# Shaping a minibinder for a sulfhydryl oxidase

The target is a sulfhydryl oxidase from a bilaterian animal, or possibly one domain of it. Enzymes of this family form disulfide bonds. The binding site is a mostly helical surface with an adjoining loop, rich in arginine, lysine and glutamine.

Target sequence: MSASASASPGAAETNKHPKRPCRSCTDFKTWSQSQGVKYNKKQDSTKKGTAPRREDCPVDTNELGHSTWSLLHTIAAHYPAVPTRSRQRELQQFIYLFSELYPCENCAESFRKQLKRNAPDVTSGYSFSQWLCRMHNEVNCKLGKPVFDCTKVDERWKDGWKDGSCD

Starting design, an 84-residue minibinder: GLSEEQKEMMLEIAQIITDELEAEEEEDEEEAEEKANLMKMIKKIKRLLEEDGDPDEIYIELQQLVFASGNKEALEEFKKLEKV

Here is the predicted structure of the unmutated complex.
């Protein structure tokens, strides 16, 4: 099952048509079953069927990727609008070191290839947030997920939606 | 400004990566785009050095080139530059 690269940077193959109805709903519910992630259908009463799975198990690849994007976008949301040169060097170094350490080798290799084509723009909080959104969208497209509107990154990752639904 | 020693070290680092890129053959358009982008960074670094450009801009661009290239020899030389 493999929730492999679906949640991680680096999936290389993708559908180029971003407009699809209800893709979020399709992406997660029906997709989690793409390879027999078996939970409920399979809540086969395993022999330990009355005991629930522990809450403190290792994350799978999908959960890791989701958490990773959340962390990266939150880092971008808090990156200074006008960063010092020292901060620029630190963030740049972080991105490249992250690409070497990410524990899905196929994902990490694909991400490093993306970085070769599209280096991070660490010169401002705006430019870095936009760069990250585009990188994330490249992965979303390859996984058949909806393309996110990058003009909304501050609402999604920093301030909350303007209609107050995050309040 | 950068010292002449620092400029020479930066050019050597860029040359290590240039030599690797010129020895490689691209397998597809994606690899060609990757090489073109790295060569663009190299040209920018060389231009900035020749023009006595902003040392911080040159350092950041060189750091990006070294990391993006994945060239371990260039990385080791870049670490020596930080001591100078």
């Amino acid at each position: 099952m493999s929730a492999s690269a679906s949640a991680s940077p680096g999936a290389a193959e993708t559908n180029k048509h971003p407009k699809r109805p209800c893709r979020s709903c399709t992406d997660f519910k029906t997709w989690s079953q793409s390879q027999g992630v078996k939970y409920n259908k399979k809540q086969d009463s395993t022999k330990k069927g009355t005991a629930p799975r522990r809450e403190d198990c290792p994350v799978d690849t999908n959960e890791l990727g989701h958490s990773t994007w959340s962390l990266l976008h939150t880092i971008a949301a808090h990156y200074p609008a006008v960063p010092t040169r020292s901060r620029q060097r630190e963030l740049q170094q972080f991105i490249y070191l992250f690409s070497e350490l990410y524990p899905c080798e196929n994902c990490a290799e694909s991400f490093r290839k993306q970085l070769k084509r599209n280096a991070p723009d660490v010169t401002s909080g705006y430019s870095f947030s936009q760069w990250l959104c585009r990188m994330h969208n490249e992965v979303n497209c390859k996984l058949g997920k909806p393309v996110f509107d990058c003009t909304k990154v501050d609402e999604r990752w920093k301030d909350g939606w303007k209609d107050g639904s995050c309040d | 400004g950068l010292s002449e020693e620092q400029k020479e070290m930066m050019l050597e680092i860029a040359q290590i990566i240039t030599d690797e890129l010129e020895a490689e053959e691209e397998e597809d358009e994606e690899e060609a785009e990757e090489k073109a982008n790295l060569m663009k960074m190299i040209k920018k670094i060389k231009r900035l050095l020749e023009e006595d450009g902003d040392p911080d801009e040159i350092y950041i661009e060189l750091q990006q080139l070294v990391f993006a290239s994945g060239n371990k020899e260039a990385l080791e030389e870049f670490k020596k530059l930080e001591k100078v």

Every structure and binding outcome described here is computed, and none has been measured.

In the starting model, the binder's second helix sets Glu30, Glu33, Glu34 and Asn37 against target Lys116 and Arg117. Its third helix runs along target Arg85, Gln88, Arg89, Gln92, Gln93 and Tyr96, and reaches the target loop at Ala119 and Pro120. Each candidate is built on, and compared with, the best design so far, called the working design.

## 1. p.Ile60Leu

Does the p.Ile60Leu variant retain less predicted affinity than the starting design? No, it holds more, and becomes the working design.

In the third helix, Ile60 rests against target Gln88 and Arg89, while its backbone hydrogen-bonds to target Gln92. Leucine keeps all this and adds packing against target Gln92 and Val122. Binder Asp56 also gains a salt bridge to target Arg85. Moving the side chain's branch point outward seems to improve the fit.

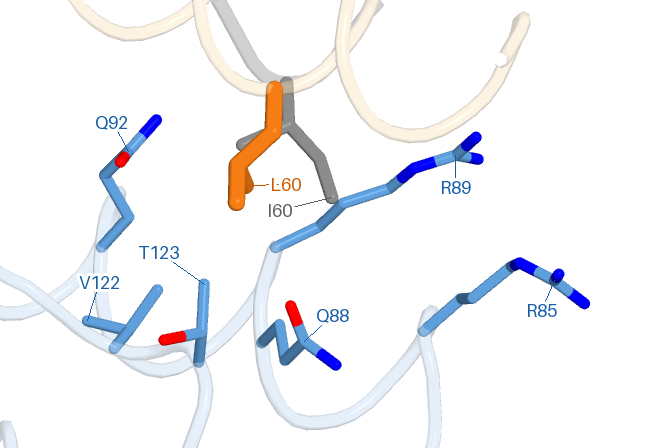
The p.Ile60Leu mutation, with the old side chain gray, the new one orange, and target residues including Gln88, Arg89, Gln92 and Val122 blue. Dashes in these pictures mark polar contacts in a single prediction; only those that persist from model to model count as bonds in the text.

## 2. p.Glu34Tyr

What does p.Glu34Tyr mean for target engagement? Far weaker engagement is predicted, so the mutation is dropped.

Glu34, in the second helix, lies against target Lys113, Lys116 and Arg117. With tyrosine, the binder cannot be placed reliably. A bulky ring may fit poorly among these long, positive side chains.

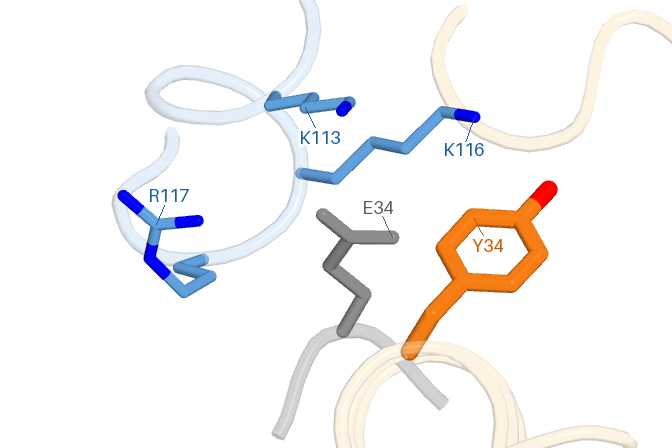
The p.Glu34Tyr mutation beside target Lys113, Lys116 and Arg117.

## 3. p.Leu60Lys

Is p.Leu60Lys an upgrade over the working design? No, it is a large predicted downgrade, and leucine stays.

No dependable binding arrangement emerges. Lysine probably puts a positive charge too close to target Arg89, where leucine offers nonpolar packing that extends to target Val122.

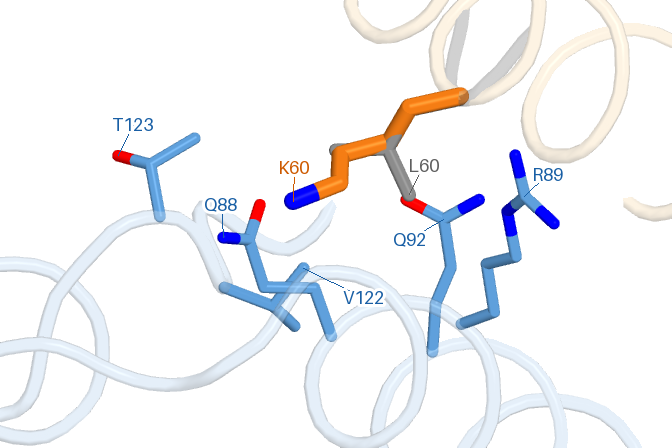
The p.Leu60Lys variant laid onto the earlier design's pose, near target Gln88, Arg89, Gln92 and Val122.

## 4. p.Gln64Val

Does the p.Gln64Val variant retain less predicted affinity than the working design? Yes, far less, and it is set aside.

Gln64, in the third helix, hydrogen-bonds to target Gln92 and the backbone of target Pro120. Valine still touches target Gln92, Tyr96 and Ala119, but its side chain can form neither bond. Packing alone appears insufficient here.

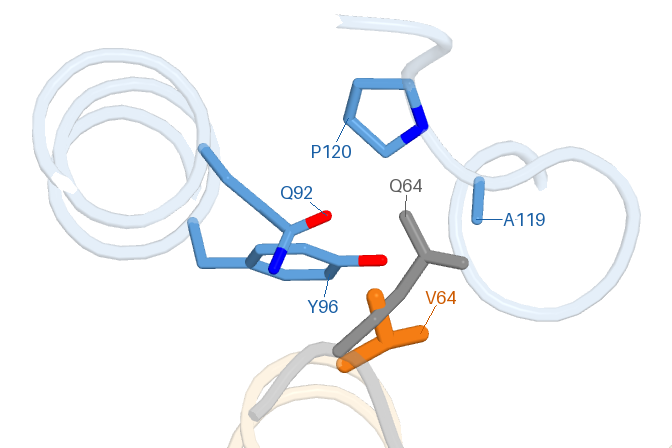
The p.Gln64Val mutation among target Gln92, Tyr96, Ala119 and Pro120.

## 5. p.Glu34Arg

How does p.Glu34Arg affect target engagement? Engagement is expected to be much weaker, so glutamate remains.

The model finds no trustworthy placement for this binder. Repulsion is a plausible cause, since the mutation turns a negative charge positive beside target Lys113, Lys116 and Arg117.

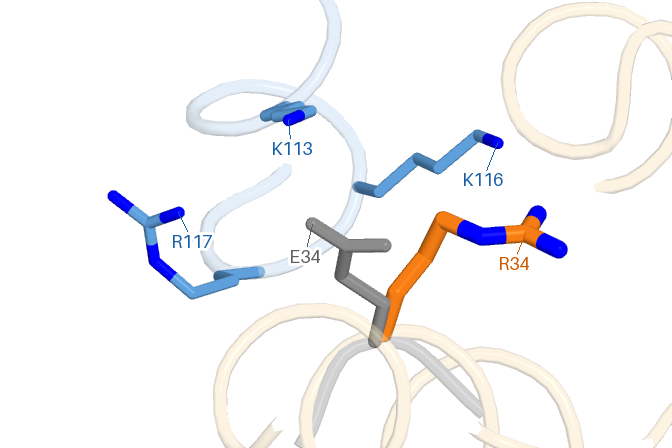
The p.Glu34Arg variant laid onto the earlier design's pose, beside target Lys113, Lys116 and Arg117.

## 6. p.Glu61Asp

Is p.Glu61Asp an upgrade for binding? No, it is predicted to be a sideways move, and is not kept.

Although position 61 belongs to the third helix, neither residue makes lasting contact with the target. Shortening the side chain while keeping its charge seems to matter little.

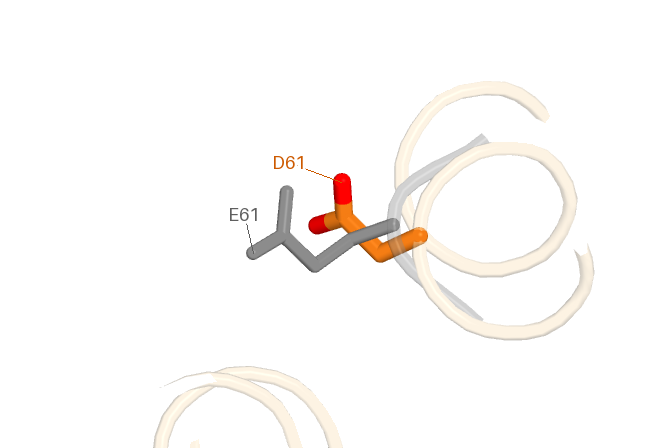
The p.Glu61Asp mutation, with no target residue close enough to draw.

## 7. p.Leu60Thr and p.Gln63Trp

Does the variant with p.Leu60Thr and p.Gln63Trp retain less computed affinity? Yes, far less, and both mutations are dropped.

In the working design, Leu60 supplies nonpolar packing and Gln63 hydrogen-bonds to target Gln92. The variant has no reliable docked position. Threonine may be too small and polar, or tryptophan too bulky, but their effects cannot be separated.

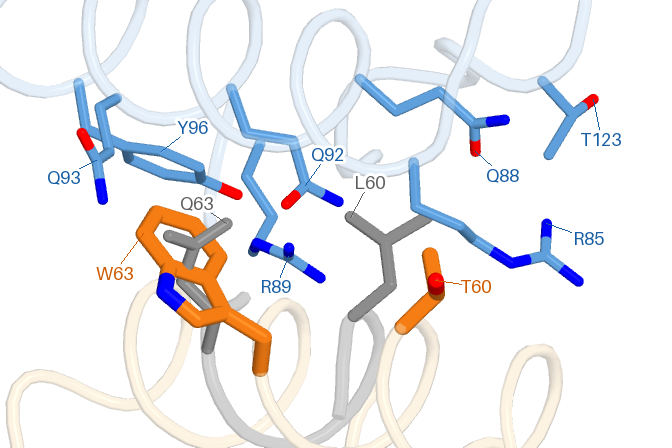
The p.Leu60Thr and p.Gln63Trp mutations near target Gln88, Arg89, Gln92, Gln93 and Tyr96.

## 8. p.Glu34Ile and p.Ala68Val

What do p.Glu34Ile and p.Ala68Val together mean for engagement? Much stronger engagement is predicted, and both enter the working design.

Ile34 keeps glutamate's packing against target Lys116 and Arg117 but lets go of Lys113. In the third helix, Val68 meets target Leu115, whereas alanine touches target Tyr96. Binder Phe67 gains contact with target Gln92, while binder Leu60 loses target Val122.

Isoleucine may suit the hydrocarbon stems of lysine and arginine, and valine is a natural partner for leucine. Neither mutation is tested alone, so the credit belongs to the pair.

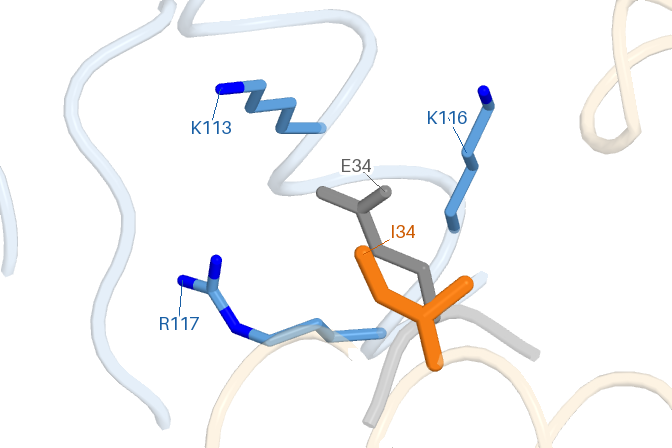
The p.Glu34Ile mutation beside target Lys113, Lys116 and Arg117.

## 9. p.Phe67Leu

Is p.Phe67Leu an upgrade over the working design? No, it is a predicted downgrade, so phenylalanine stays.

From the third helix, Phe67 spans target Gln92, Gln93 and Tyr96. The smaller leucine loses touch with Gln92. That may explain the decline, even though binder Gln64 and Val68 gain contacts with target Tyr96.

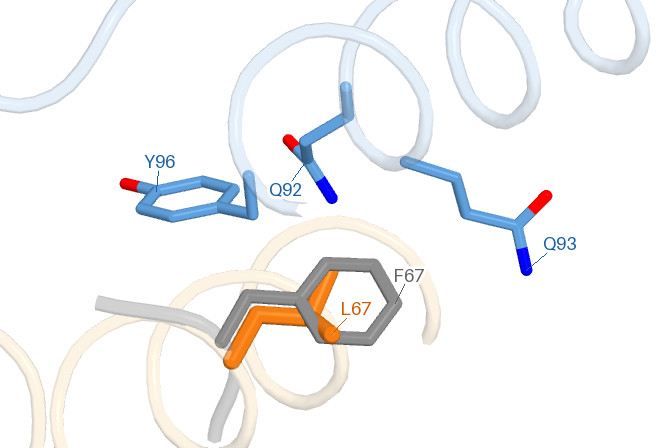
The p.Phe67Leu mutation against target Gln92, Gln93 and Tyr96.

## 10. p.Gln64Asn

Does the p.Gln64Asn variant retain less modelled affinity? No, it holds more, and becomes the working design.

Asparagine keeps the hydrogen bond to the backbone of target Pro120 and still leans on target Gln92. It gives up the hydrogen bond to Gln92 and the packing against target Ala119 and Pro120. Meanwhile, binder Gln63 gains a hydrogen bond to the backbone of target Arg89. The shorter amide may let the helix settle better while still holding the loop.

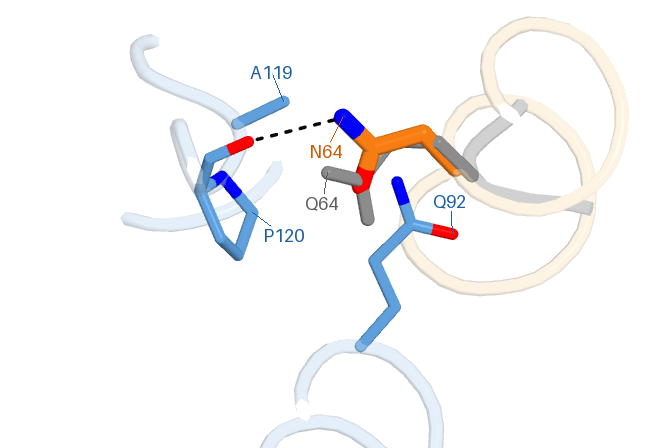
The p.Gln64Asn mutation among target Gln92, Ala119 and Pro120.

## 11. p.Asp28Glu

What happens to engagement with p.Asp28Glu? It is predicted to weaken greatly, and the mutation is discarded.

This binder loop position has no persistent target contact before or after. Elsewhere, binder Glu30 picks up target Lys113 and binder Leu60 regains target Val122. The contacts do not explain the result.

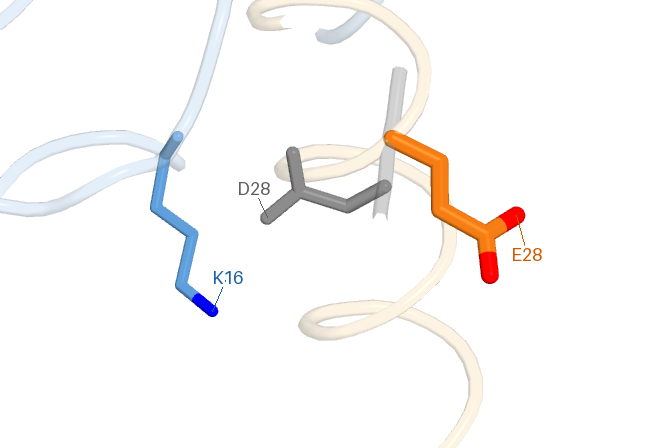
The p.Asp28Glu mutation with target Lys16.

## 12. p.Ile42Val and p.Phe67Leu

Is p.Ile42Val with p.Phe67Leu an upgrade for binding? No, the prediction is a sideways move, and neither is kept.

Position 42, in the second helix, has no stable target contact with either side chain. This time Leu67 reaches target Gln92, Gln93 and Tyr96, just as phenylalanine does, which may be why little changes.

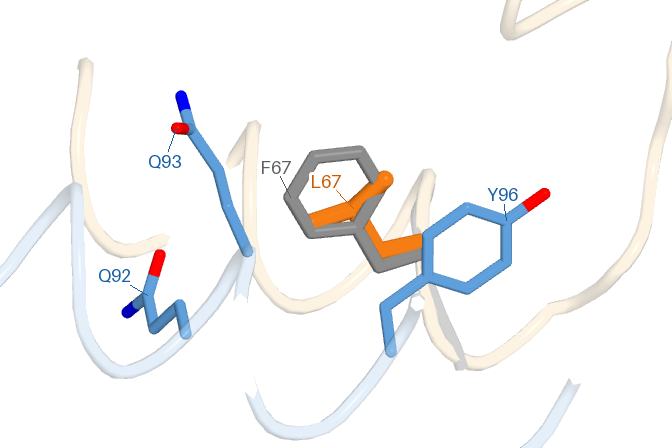
The p.Phe67Leu mutation beside target Gln92, Gln93 and Tyr96.

## 13. p.Asn37Asp and p.Glu57Trp

Does the variant with p.Asn37Asp and p.Glu57Trp retain less predicted affinity? Yes, much less, so the working design stands.

Asn37 hydrogen-bonds to the backbone of target Lys116 and rests on target Arg117. Aspartate, which lacks the amide's hydrogen donor, merely grazes Arg117. In the third helix, Trp57 trades glutamate's faint contact with target Arg85 for packing against target Thr123.

Binder Asn64 also loses its bond to target Pro120 and gains one to target Tyr96. Losing the bonds to the target backbone could be costly, but neither mutation can be blamed alone.

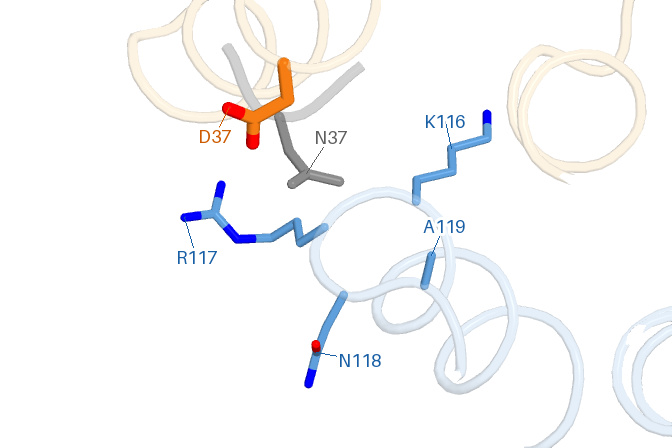
The p.Asn37Asp mutation near target Lys116, Arg117, Asn118 and Ala119.

## 14. p.Asn64Tyr

What is the consequence of p.Asn64Tyr for engagement? Far weaker engagement is expected, and asparagine stays.

Tyrosine spreads across target Gln92, Leu115, Ala119 and Pro120, hydrogen-bonding to the backbone of Leu115 instead of Pro120. Binder Met41, Asp54 and Gln63 lose their respective contacts with target Ala119, Arg85 and Arg89. The ring may make room for itself at the expense of the wider interface.

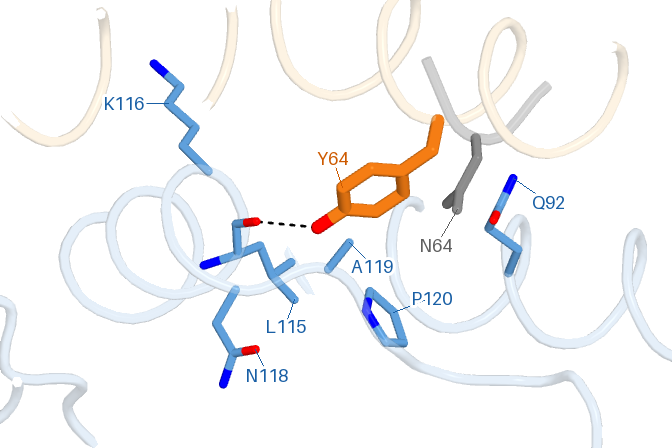
The p.Asn64Tyr mutation among target Gln92, Leu115, Ala119 and Pro120.

## 15. p.Glu25Asp and p.Phe67Leu

Does p.Glu25Asp with p.Phe67Leu upgrade the working design? No, predicted binding is about level, and the pair is left behind.

Loop position 25 stays acidic and makes no consistent target contact either way. Leu67 again preserves phenylalanine's contacts with target Gln92, Gln93 and Tyr96. A new hydrogen bond from binder Gln63 to target Gln93 brings no evident benefit.

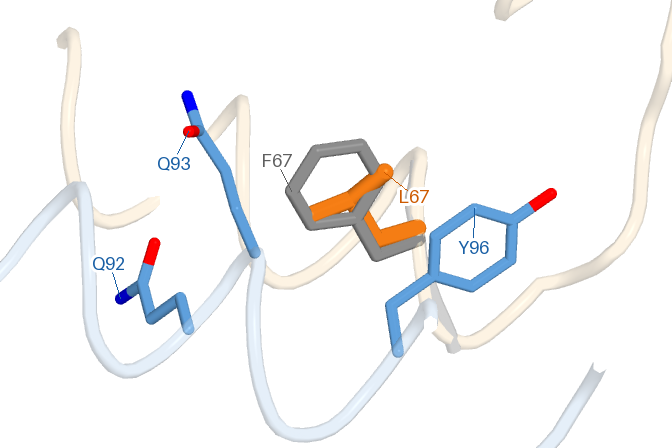
The p.Phe67Leu mutation facing target Gln92, Gln93 and Tyr96.

## 16. p.Phe67Leu on its own

Does p.Phe67Leu alone leave the current working design with less predicted affinity? No, it retains about the same, and is not adopted.

Like phenylalanine, leucine covers target Gln92, Gln93 and Tyr96. The same mutation misses Gln92 and fares worse in candidate 9, which differs only in having Gln64. Binder Asn64 therefore seems to make leucine tolerable, a reminder that a mutation's effect depends on its neighbours.

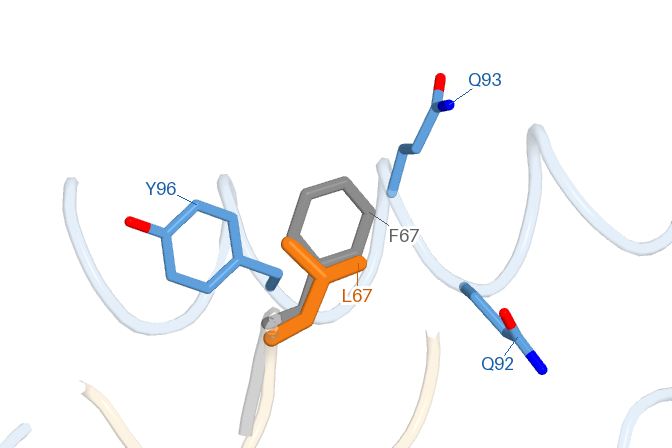
The p.Phe67Leu mutation with target Gln92, Gln93 and Tyr96.

## 17. p.Lys40Arg and p.Phe67Leu

How do p.Lys40Arg and p.Phe67Leu affect engagement? Essentially no change is predicted, so neither is carried forward.

Position 40, in the second helix, keeps its positive charge and still has no regular partner on the target. Leu67 maintains the packing against target Gln92, Gln93 and Tyr96. Since leucine alone fares similarly, arginine appears to add little.

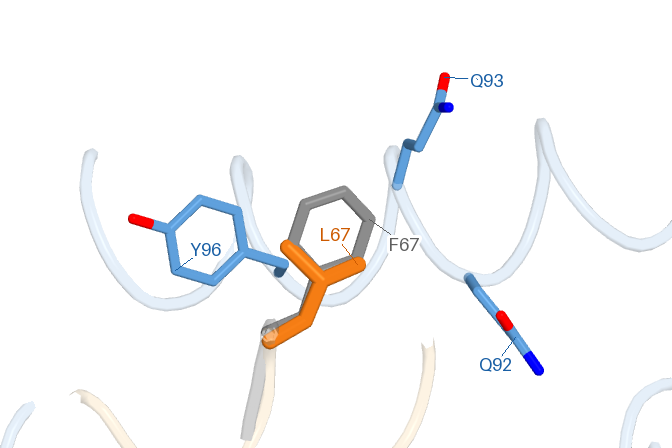
The p.Phe67Leu mutation next to target Gln92, Gln93 and Tyr96.

## The resulting design

The best design overall is candidate 10, which carries p.Glu34Ile, p.Ile60Leu, p.Gln64Asn and p.Ala68Val. It is predicted to bind far better than the start, and its interface is modelled with confidence.

Final sequence: GLSEEQKEMMLEIAQIITDELEAEEEEDEEEAEIKANLMKMIKKIKRLLEEDGDPDEIYLELQNLVFVSGNKEALEEFKKLEKV

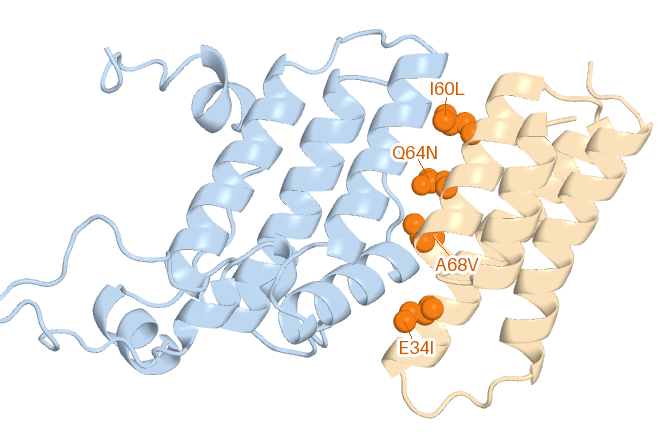
The whole final complex, with the target pale blue, the binder pale orange, and the side chains that differ from the start as orange spheres.

## What this target wants from a binder

Along the binder's third helix, the predictions favor nonpolar packing around a well-placed amide. Leucine suits position 60, against target Gln88 and Arg89. Position 64 does best with an amide that bonds to the backbone of target Pro120, with asparagine ahead of glutamine. Position 67 takes phenylalanine over target Gln92, Gln93 and Tyr96, or leucine when Asn64 is present.

Val68, against target Leu115 and Ala119, is favored as a pair with Ile34, against target Lys116 and Arg117. Binder Asn37 and Gln63 add hydrogen bonds to the target backbone. Around them, binder Glu30, Asp54 and Lys72 form salt bridges with target Arg117, Arg85 and Glu100, respectively.

The predictions argue against arginine or tyrosine at binder position 34, lysine at 60, valine or tyrosine at 64 and, for unclear reasons, glutamate at 28. They also disfavor Thr60 with Trp63, and Asp37 with Trp57. Overall, they favor moderately sized side chains that preserve the hydrogen bonds to the target backbone and keep positive charge away from its lysines and arginines.